# A nanobody against a GyrI-like domain

## The starting interface

The target is a GyrI-like domain-containing protein from Bacillales, possibly one domain of a longer chain. The binder is a 117-residue nanobody. All structures here are computer models, and every effect on binding is predicted from them, not measured.

Target sequence: MHRRLSDIPSVVSPEILLGLSYHAKLGGKGFTHYAAVKVANINKIPDHMVSLSVPKLTYAQTEHNKGQSVKHSYDNLYEWIRNEGYQENNVDGLTHFEQYPMKQDPYDTDPEFTILVPVTK

Starting nanobody: QVQLQESGGGLVQAGGSLRLSCKASGISSGNVITTWYRQAPGKERELVALIERSGLTTTVDSVKGRFTISRDNVQNTVYLEMNNLKPEDTAVYYCNALLPAAGVEYWGQGTQVTVSS

Co-folded model of the target and the binder:
Amino acid sequence: MHRRLSDIPSVVSPEILLGLSYHAKLGGKGFTHYAAVKVANINKIPDHMVSLSVPKLTYAQTEHNKGQSVKHSYDNLYEWIRNEGYQENNVDGLTHFEQYPMKQDPYDTDPEFTILVPVTK
Amino acid sequence: QVQLQESGGGLVQAGGSLRLSCKASGISSGNVITTWYRQAPGKERELVALIERSGLTTTVDSVKGRFTISRDNVQNTVYLEMNNLKPEDTAVYYCNALLPAAGVEYWGQGTQVTVSS
């Protein structure tokens, strides 16, 4: 994504890289992950890229900082969701997504990022 | 260099057990989504089980209750524990690691599992 960013027209927030995880019903190839950027419109799709539309949703979110356990960051967020009386809202199989600083090395072994879980009450 | 090395495959009688290992180097097992796939002769590669960075695990219905995926981040290794094996479980089993921010997948070379009746 980083080296292809200039190929993408109409990028809205070039400082944010999105990671979206989709779980389909498992009976085949039931998991897909996208590294993506947000765009204002879909006039041109660069070679070897796809577009996807995410409906407007409500999210519970938390910041994952360098040096923290990723598992603990997710555990804490899901515990908070339960304690506040929310439920997960997995529309079209989207279970969660993450926002990474575009300036962060995507191969960083100790990354920071925002975790977003779609919810409803 | 990112490398995934599968081990633990072999020939086993129906009803037997095997534990597959996927040892990672060049990446951390806690920072990737790890998936076990299998491919039988003449069939498409299929997902068997995955473990997310959160530790959430998912298994396909055909192996649910018989196969368990787990992760040891100290050993940098993901396991597939296979119990009550059946001839239809015969396949080459592949380890896959997905680095979410990069959107990049890494594959092991595969390990053969053969279940005789």
């Amino acid at each position: 994504m980083h080296r292809r960013l200039s190929d993408i027209p109409s990028v809205v927030s070039p400082e944010i890289l999105l990671g979206l995880s989709y779980h389909a019903k498992l009976g085949g190839k039931g998991f897909t992950h996208y590294a993506a950027v947000k765009v204002a419109n879909i006039n041109k799709i660069p070679d070897h890229m796809v577009s996807l539309s995410v409906p407007k949703l409500t999210y519970a979110q938390t910041e994952h900082n360098k040096g923290q356990s990723v598992k603990h960051s997710y555990d804490n967020l899901y515990e908070w969701i339960r304690n506040e009386g929310y439920q997960e809202n997995n529309v079209d199989g989207l279970t969660h997504f993450e926002q990474y600083p575009m300036k962060q090395d995507p191969y960083d072994t100790d990354p920071e990022f925002t975790i977003l879980v779609p919810v409803t009450k | 260099q990112v490398q995934l090395q599968e081990s633990g495959g072999g020939l086993v009688q129906a009803g037997g057990s095997l534990r597959l290992s996927c040892k990672a180097s060049g990446i951390s097992s806690g920072n990737v989504i790890t998936t076990w796939y299998r491919q039988a002769p003449g069939k498409e590669r299929e997902l068997v089980a995955l473990i997310e960075r959160s530790g959430l695990t998912t298994t396909v219905d055909s192996v649910k209750g018989r196969f368990t995926i787990s992760r040891d981040n100290v050993q940098n290794t993901v396991y597939l524990e296979m119990n009550n094996l059946k001839p239809e479980d015969t396949a080459v089993y592949y380890c896959n690691a997905l680095l979410p921010a990069a959107g990049v997948e890494y594959w092991g070379q595969g390990t053969q599992v053969t279940v005789s009746s």

Numbering is sequential along each chain and follows no antibody scheme.

All three binding loops reach the target. In CDR1, Asn31 hydrogen-bonds to the backbone of target Thr109, and Ile33 rests on target Phe31. In CDR2, Glu52 hydrogen-bonds to target His23, and Arg53 forms a salt bridge with target Glu98. CDR3 lays nonpolar side chains over target His33, Tyr100, Pro106 and Tyr107, while framework Glu44 pairs with target Lys29.

Each step mutates the current lead, initially this design. Mutated residues always belong to the binder.

## CDR2 and the neighboring loops

Step 1 changes Leu50 to Phe and Leu99 to Gly. Predicted binding falls sharply. Leu50 sits against target His23 and Phe31, and Leu99 against target Tyr107, but the variant has no reliable placement. A ring may crowd the first site, and glycine leaves no side chain for the second.

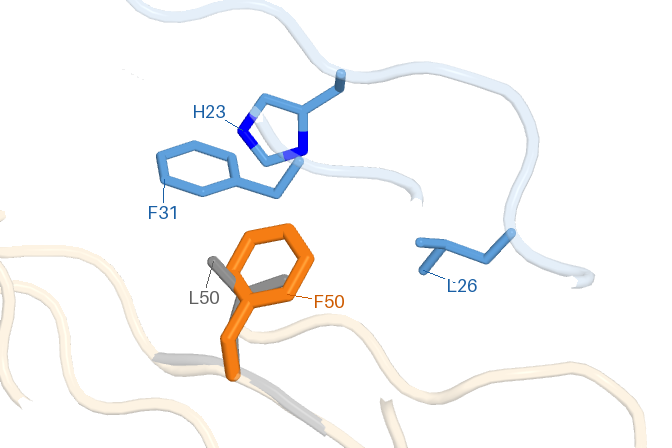
Leu50 to Phe, overlaid on the earlier pose near target His23, Leu26 and Phe31, with the old side chain gray, the new one orange and target residues blue. Here and below, any dashes link polar atoms that lie close in one sampled model; the discussion ignores those that don't recur across predictions.

Step 2 changes Arg53 to Glu and Val104 to Thr. The variant's predicted binding trails the current lead's by a wide margin, and its position is uncertain. An acid replaces the positive partner of target Glu98, plausibly turning attraction into repulsion. Threonine also brings a hydroxyl to where valine lay against target Tyr107.

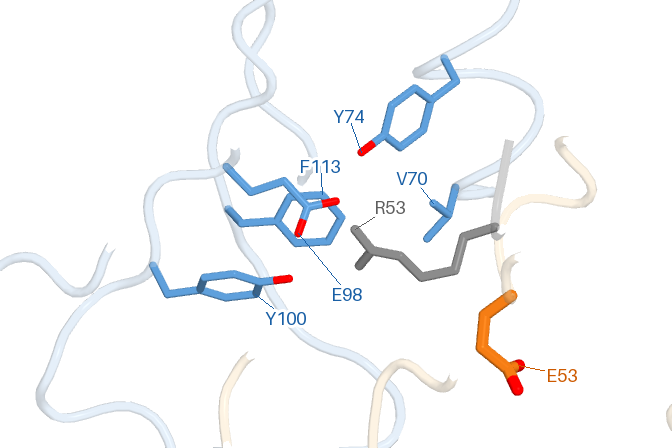
Arg53 to Glu, with target Val70, Tyr74, Glu98 and Tyr100.

Step 3 changes Glu52 to Thr and Arg53 to Gln. The predicted direction for binding is steeply downward. The shorter Thr52 loses the hydrogen bond to target His23 and only grazes it and target Phe31. Gln53 hydrogen-bonds to target Glu98 but has no charge for a salt bridge. Either loss could matter.

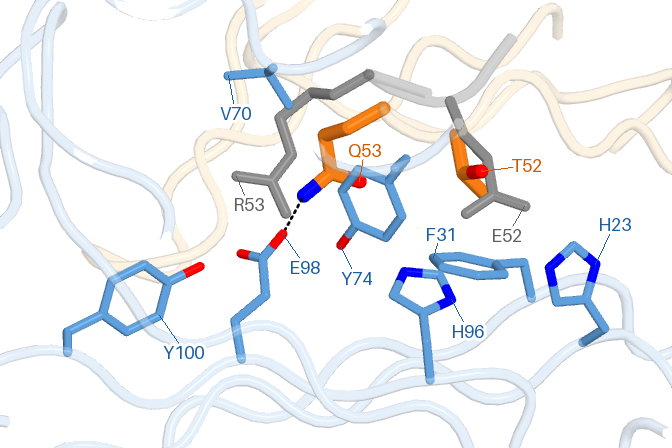
Glu52 to Thr and Arg53 to Gln, with target His23, Phe31 and Glu98.

Step 4 changes Asn31 to His and Leu98 to Phe. Against the current lead, the pair is predicted to bind far worse. His31 keeps the backbone hydrogen bond to target Thr109 and adds packing on it and target Pro111. Phe98 meets target His33, as leucine did. These contacts do not explain the drop, although the pose shifts, perhaps to accommodate the rings.

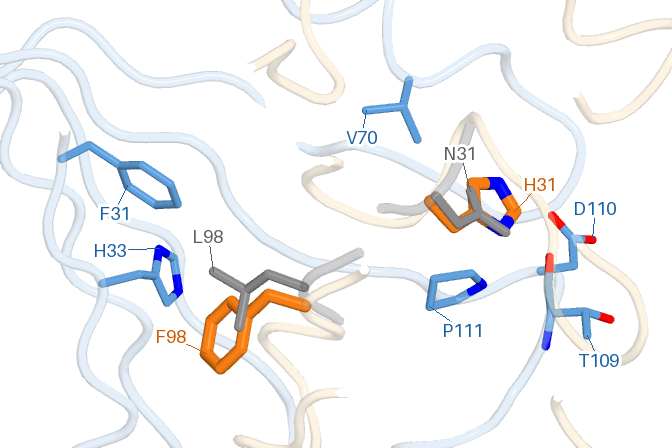
Asn31 to His and Leu98 to Phe, with target His33, Thr109 and Pro111.

Step 5 changes Leu50 to Val and Ser54 to Gly. With these, the binder is expected to hold the target more tightly. Val50 keeps target Phe31 but releases target His23, and Gly54 only skims the target helix where serine rested on Tyr74. Elsewhere, binder Ile33 gains target His33, binder Leu47 gains target Gly30, and binder Glu52 hydrogen-bonds to target Ser21. Smaller side chains may let the surfaces settle together, though neither is tested alone. Both mutations carry forward in the current lead.

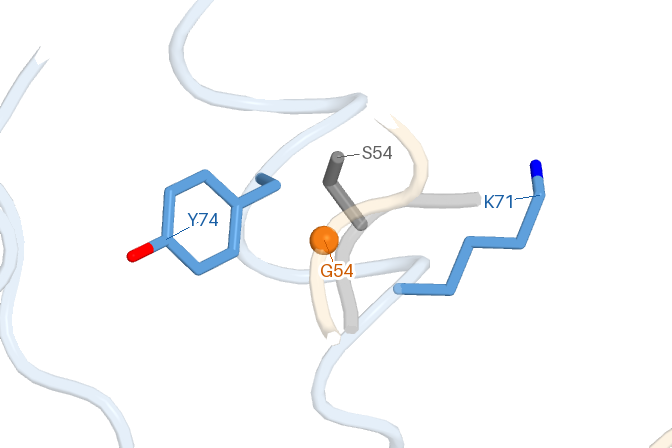
Ser54 to Gly, with target Lys71 and Tyr74.

## The site around target Glu98

Step 6 changes Asn31 to Asp and Arg53 to Trp. Predicted binding is reduced. In the current lead, Arg53 pairs with target Glu98, hydrogen-bonds to target Tyr100 and lies against target Val70 and Phe113. Tryptophan packs broadly here but makes neither polar link, suggesting that bulk cannot replace charge. Asp31 meanwhile touches target Thr109 but loses asparagine's backbone hydrogen bond, now made to target Asp108. Binder Glu52 also trades its bond to target Ser21 for one to target His96.

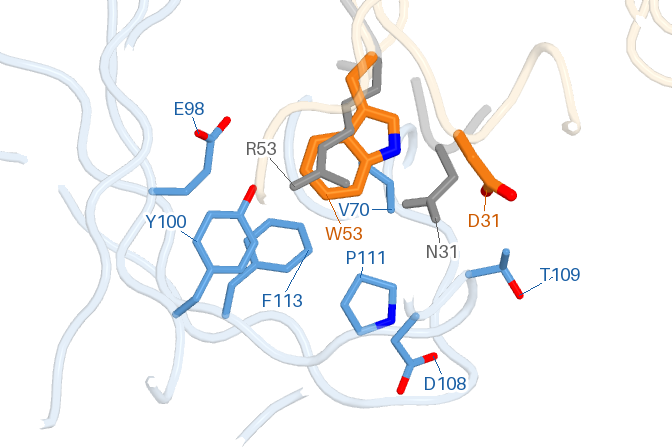
Arg53 to Trp and Asn31 to Asp, with target Glu98, Tyr100, Asp108 and Thr109.

Step 7 changes Arg53 to Tyr and Pro100 to Ala. Modelled binding lands far behind that of the current lead. Tyr53 retains a hydrogen bond to target Tyr100 and packs against target Val70, Tyr74 and Glu98, but the salt bridge is gone. Ala100 still touches target His33, though losing proline's ring may loosen CDR3.

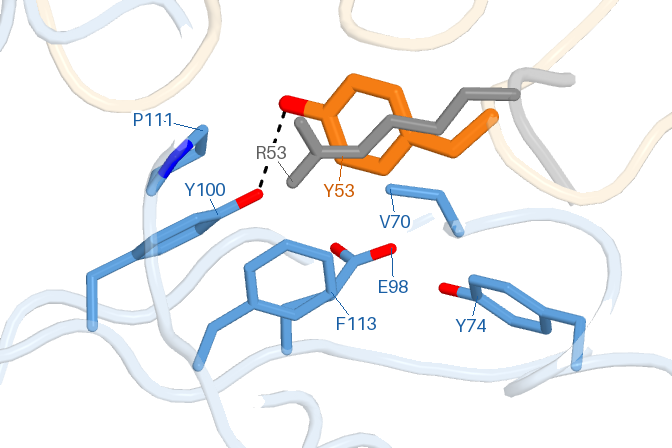
Arg53 to Tyr, with target Val70, Tyr74, Glu98 and Tyr100.

Step 8 changes Arg53 to Leu and Leu99 to Val. The forecast for binding points strongly down, and no dependable pose emerges. Leucine offers no partner for the carboxylate of target Glu98, and valine shortens the side chain that covered target Tyr107. Two separate holds may be weakened at once.

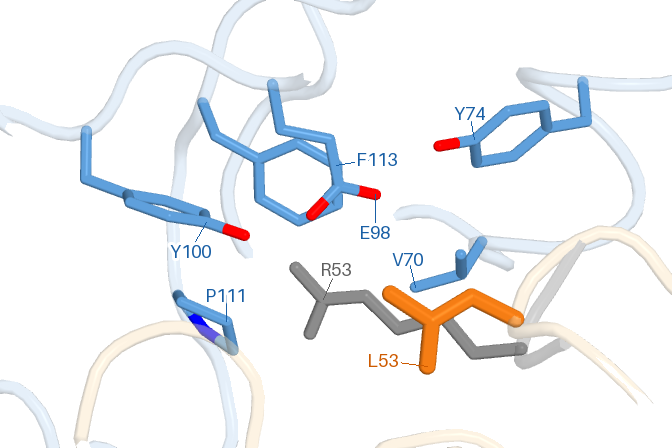
Arg53 to Leu, overlaid on the earlier pose near target Val70, Glu98, Tyr100 and Phe113.

## From target His23 across to Pro111

Step 9 changes Leu56 to Ala and Thr58 to Asp. Relative to the current lead, the variant is predicted to bind about equally well. Ala56 gives up leucine's contacts with target His23 and Thr95. Asp58 keeps threonine's hydrogen bond to target His23 without its packing, and binder Glu52 loses its bond to target Ser21. This patch appears tolerant, but the mutations are not kept.

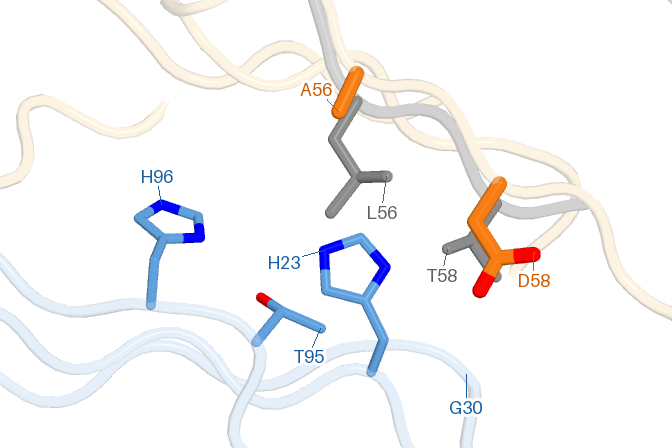
Leu56 to Ala and Thr58 to Asp, with target His23, Gly30, Thr95 and His96.

Step 10 changes Arg53 to Gln and Leu99 to Asp. The binder is then expected to attach much less tightly, and it cannot be placed with confidence. Glutamine removes the charge facing target Glu98, while aspartate puts a carboxylate where leucine met the ring of target Tyr107. Both look like poor chemical matches.

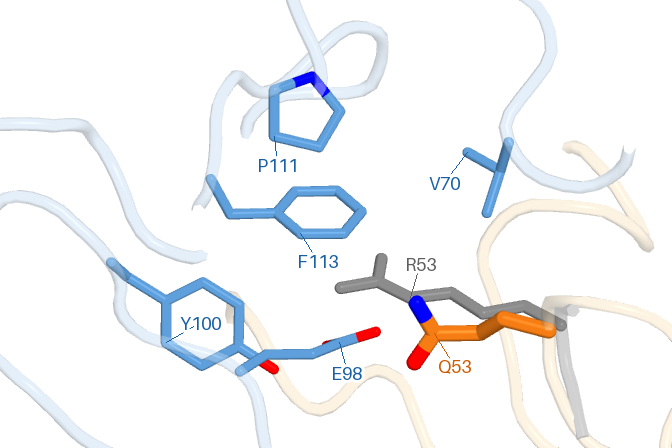
Arg53 to Gln, overlaid on the earlier pose near target Val70, Glu98 and Tyr100.

Step 11 changes Leu56 to Tyr and Ala101 to Ser. Predicted binding is essentially unchanged. Tyr56 covers target His23 and Thr95, as leucine did. Ser101 stays against target Tyr100 and Pro106 and adds a hydrogen bond to the latter's backbone. Binder Asp61 gains a bond to the backbone of target Gly27, while binder Leu47 leaves target Gly30. The changes may offset each other, and the current lead stands.

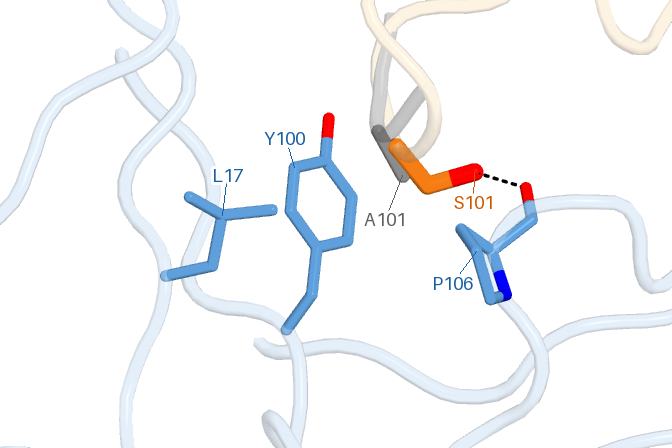
Ala101 to Ser, with target Leu17, Tyr100 and Pro106.

Step 12 changes Asn31 to Leu and Thr58 to Asn. This variant surpasses the current lead in predicted binding. Leu31 exchanges the backbone hydrogen bond to target Asp108 for packing on target Thr109 and Pro111, whose methyl group and ring should suit a nonpolar partner. Asn58 stays against target His23 but hydrogen-bonds to the backbone of target Gly30 instead. Either could supply the gain, and both enter the current lead.

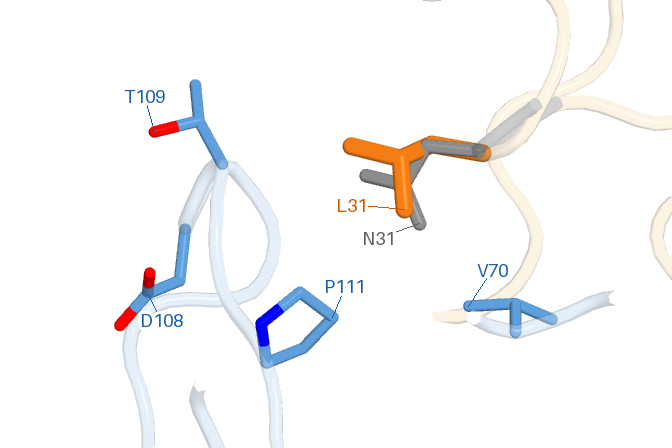
Asn31 to Leu, with target Val70, Asp108, Thr109 and Pro111.

## Around target Val70 and Tyr107

Step 13 changes Gly30 to Ser and Arg53 to Ser. The predicted trend in binding is downward. Binder position 30 makes only glancing contact with target Val70, before and after. Ser53 loses the salt bridge and the packing on target Val70 and Phe113, scarcely reaching target Glu98. That makes it the likelier cause.

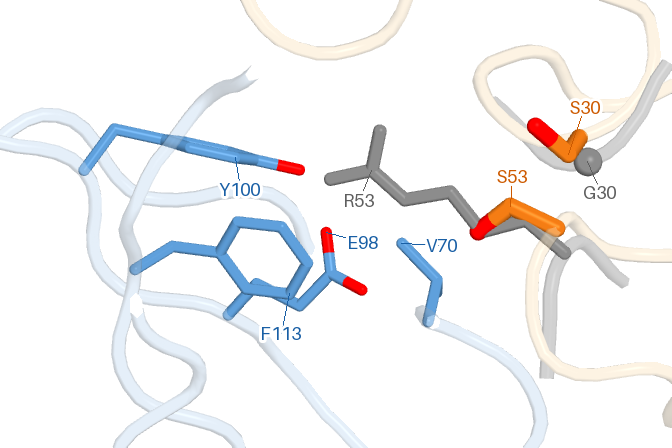
Gly30 to Ser and Arg53 to Ser, with target Val70, Glu98 and Phe113.

Step 14 changes Arg53 to Leu and Tyr106 to Asp. Compared with the current lead, it is computed to bind worse. Leu53 lies on target Val70 and Tyr74 but leaves target Glu98 without its salt bridge. Asp106 loses tyrosine's faint touch on target Tyr107, and binder Ala102 and Val104 also come off that ring. Both sites may contribute.

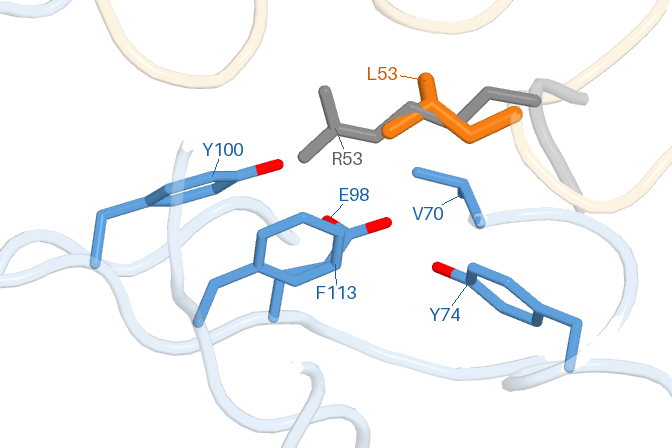
Arg53 to Leu, with target Val70, Tyr74, Glu98 and Phe113.

Step 15 changes Ile33 to Pro and Ala101 to His. Afterward, the expected grip on the target is much weaker. Pro33 loses isoleucine's packing on target Phe31 and His33, and may distort the binder's backbone. His101 keeps target Pro106 but swaps target Tyr100 for Leu17. Binder Glu52 and Arg53 also shed contacts, suggesting that the disturbance spreads to CDR2.

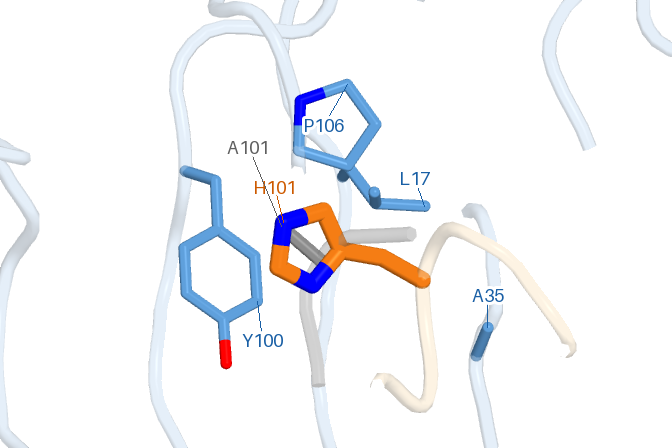
Ala101 to His, with target Leu17, Ala35, Tyr100 and Pro106.

Step 16 changes Glu52 to Asp and Leu99 to Val. Modelled binding declines. Aspartate keeps the charge and the hydrogen bond to target His23 but, one carbon shorter, loses the bond to target Ser21 and the packing on target His23 and His96. Val99 still meets target Tyr107, although binder Val104 no longer does. Reach may matter at both positions.

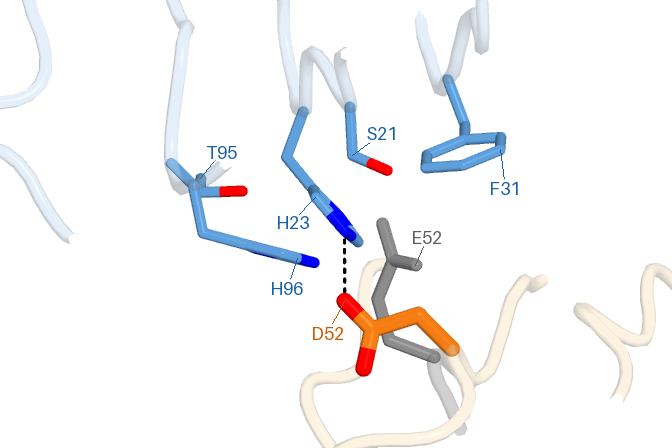
Glu52 to Asp, with target Ser21, His23 and His96.

Step 17 changes Ala101 to Ile and Ala102 to Leu. Predicted binding falls far short of the current lead's. The larger residues keep the alanines' partners: target Tyr100 and Pro106 for position 101, and target Pro106 and Tyr107 for position 102. Binder Val104 loses target Tyr107. That seems too little to explain the drop, though the added bulk may crowd the loop.

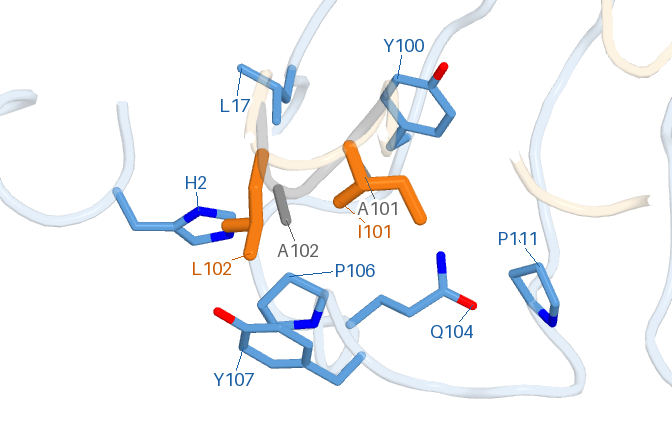
Ala101 to Ile and Ala102 to Leu, with target Tyr100, Pro106 and Tyr107.

## The whole interface

The best design is the one from step 12, carrying Asn31 to Leu, Leu50 to Val, Ser54 to Gly and Thr58 to Asn. It is predicted to bind far better than the start, with a confidently modelled interface.

Final nanobody: QVQLQESGGGLVQAGGSLRLSCKASGISSGLVITTWYRQAPGKERELVAVIERGGLTNTVDSVKGRFTISRDNVQNTVYLEMNNLKPEDTAVYYCNALLPAAGVEYWGQGTQVTVSS

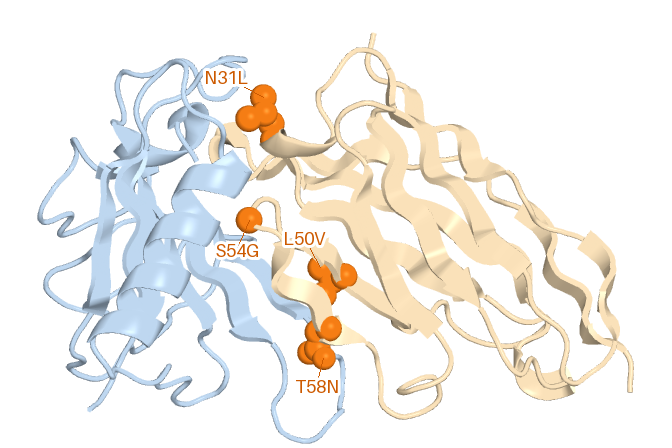
The final complex, with the target pale blue, the binder pale orange and side chains that differ from the start as orange spheres.

Because every mutation comes with a partner, preferences at single positions remain inferences. The predictions most consistently favor arginine at binder position 53, charged for target Glu98 and long enough to lie along target Val70 and Phe113. Every variant replacing it fares worse, whether the substitute is acidic, polar, aliphatic or aromatic. Beside it, they favor glutamate over shorter residues at 52, reaching target Ser21, His23 and His96.

The favored nonpolar contacts are binder Ile33 on target Phe31 and His33, binder Leu98 on target His33, and binder Leu99, Ala102 and Val104 around target Tyr107. Small residues suit binder position 101, against target Tyr100 and Pro106, while position 56 accepts small or large ones. Two binder pairs improve predicted binding: compact Val50 with Gly54, and nonpolar Leu31 with hydrogen-bonding Asn58.

The predictions argue against removing the charge at binder position 53, shortening 52 or 99, placing proline at 33, or adding bulk at 50, 98, 101 and 102. They favor a close fit of modest side chains around the salt bridge to target Glu98.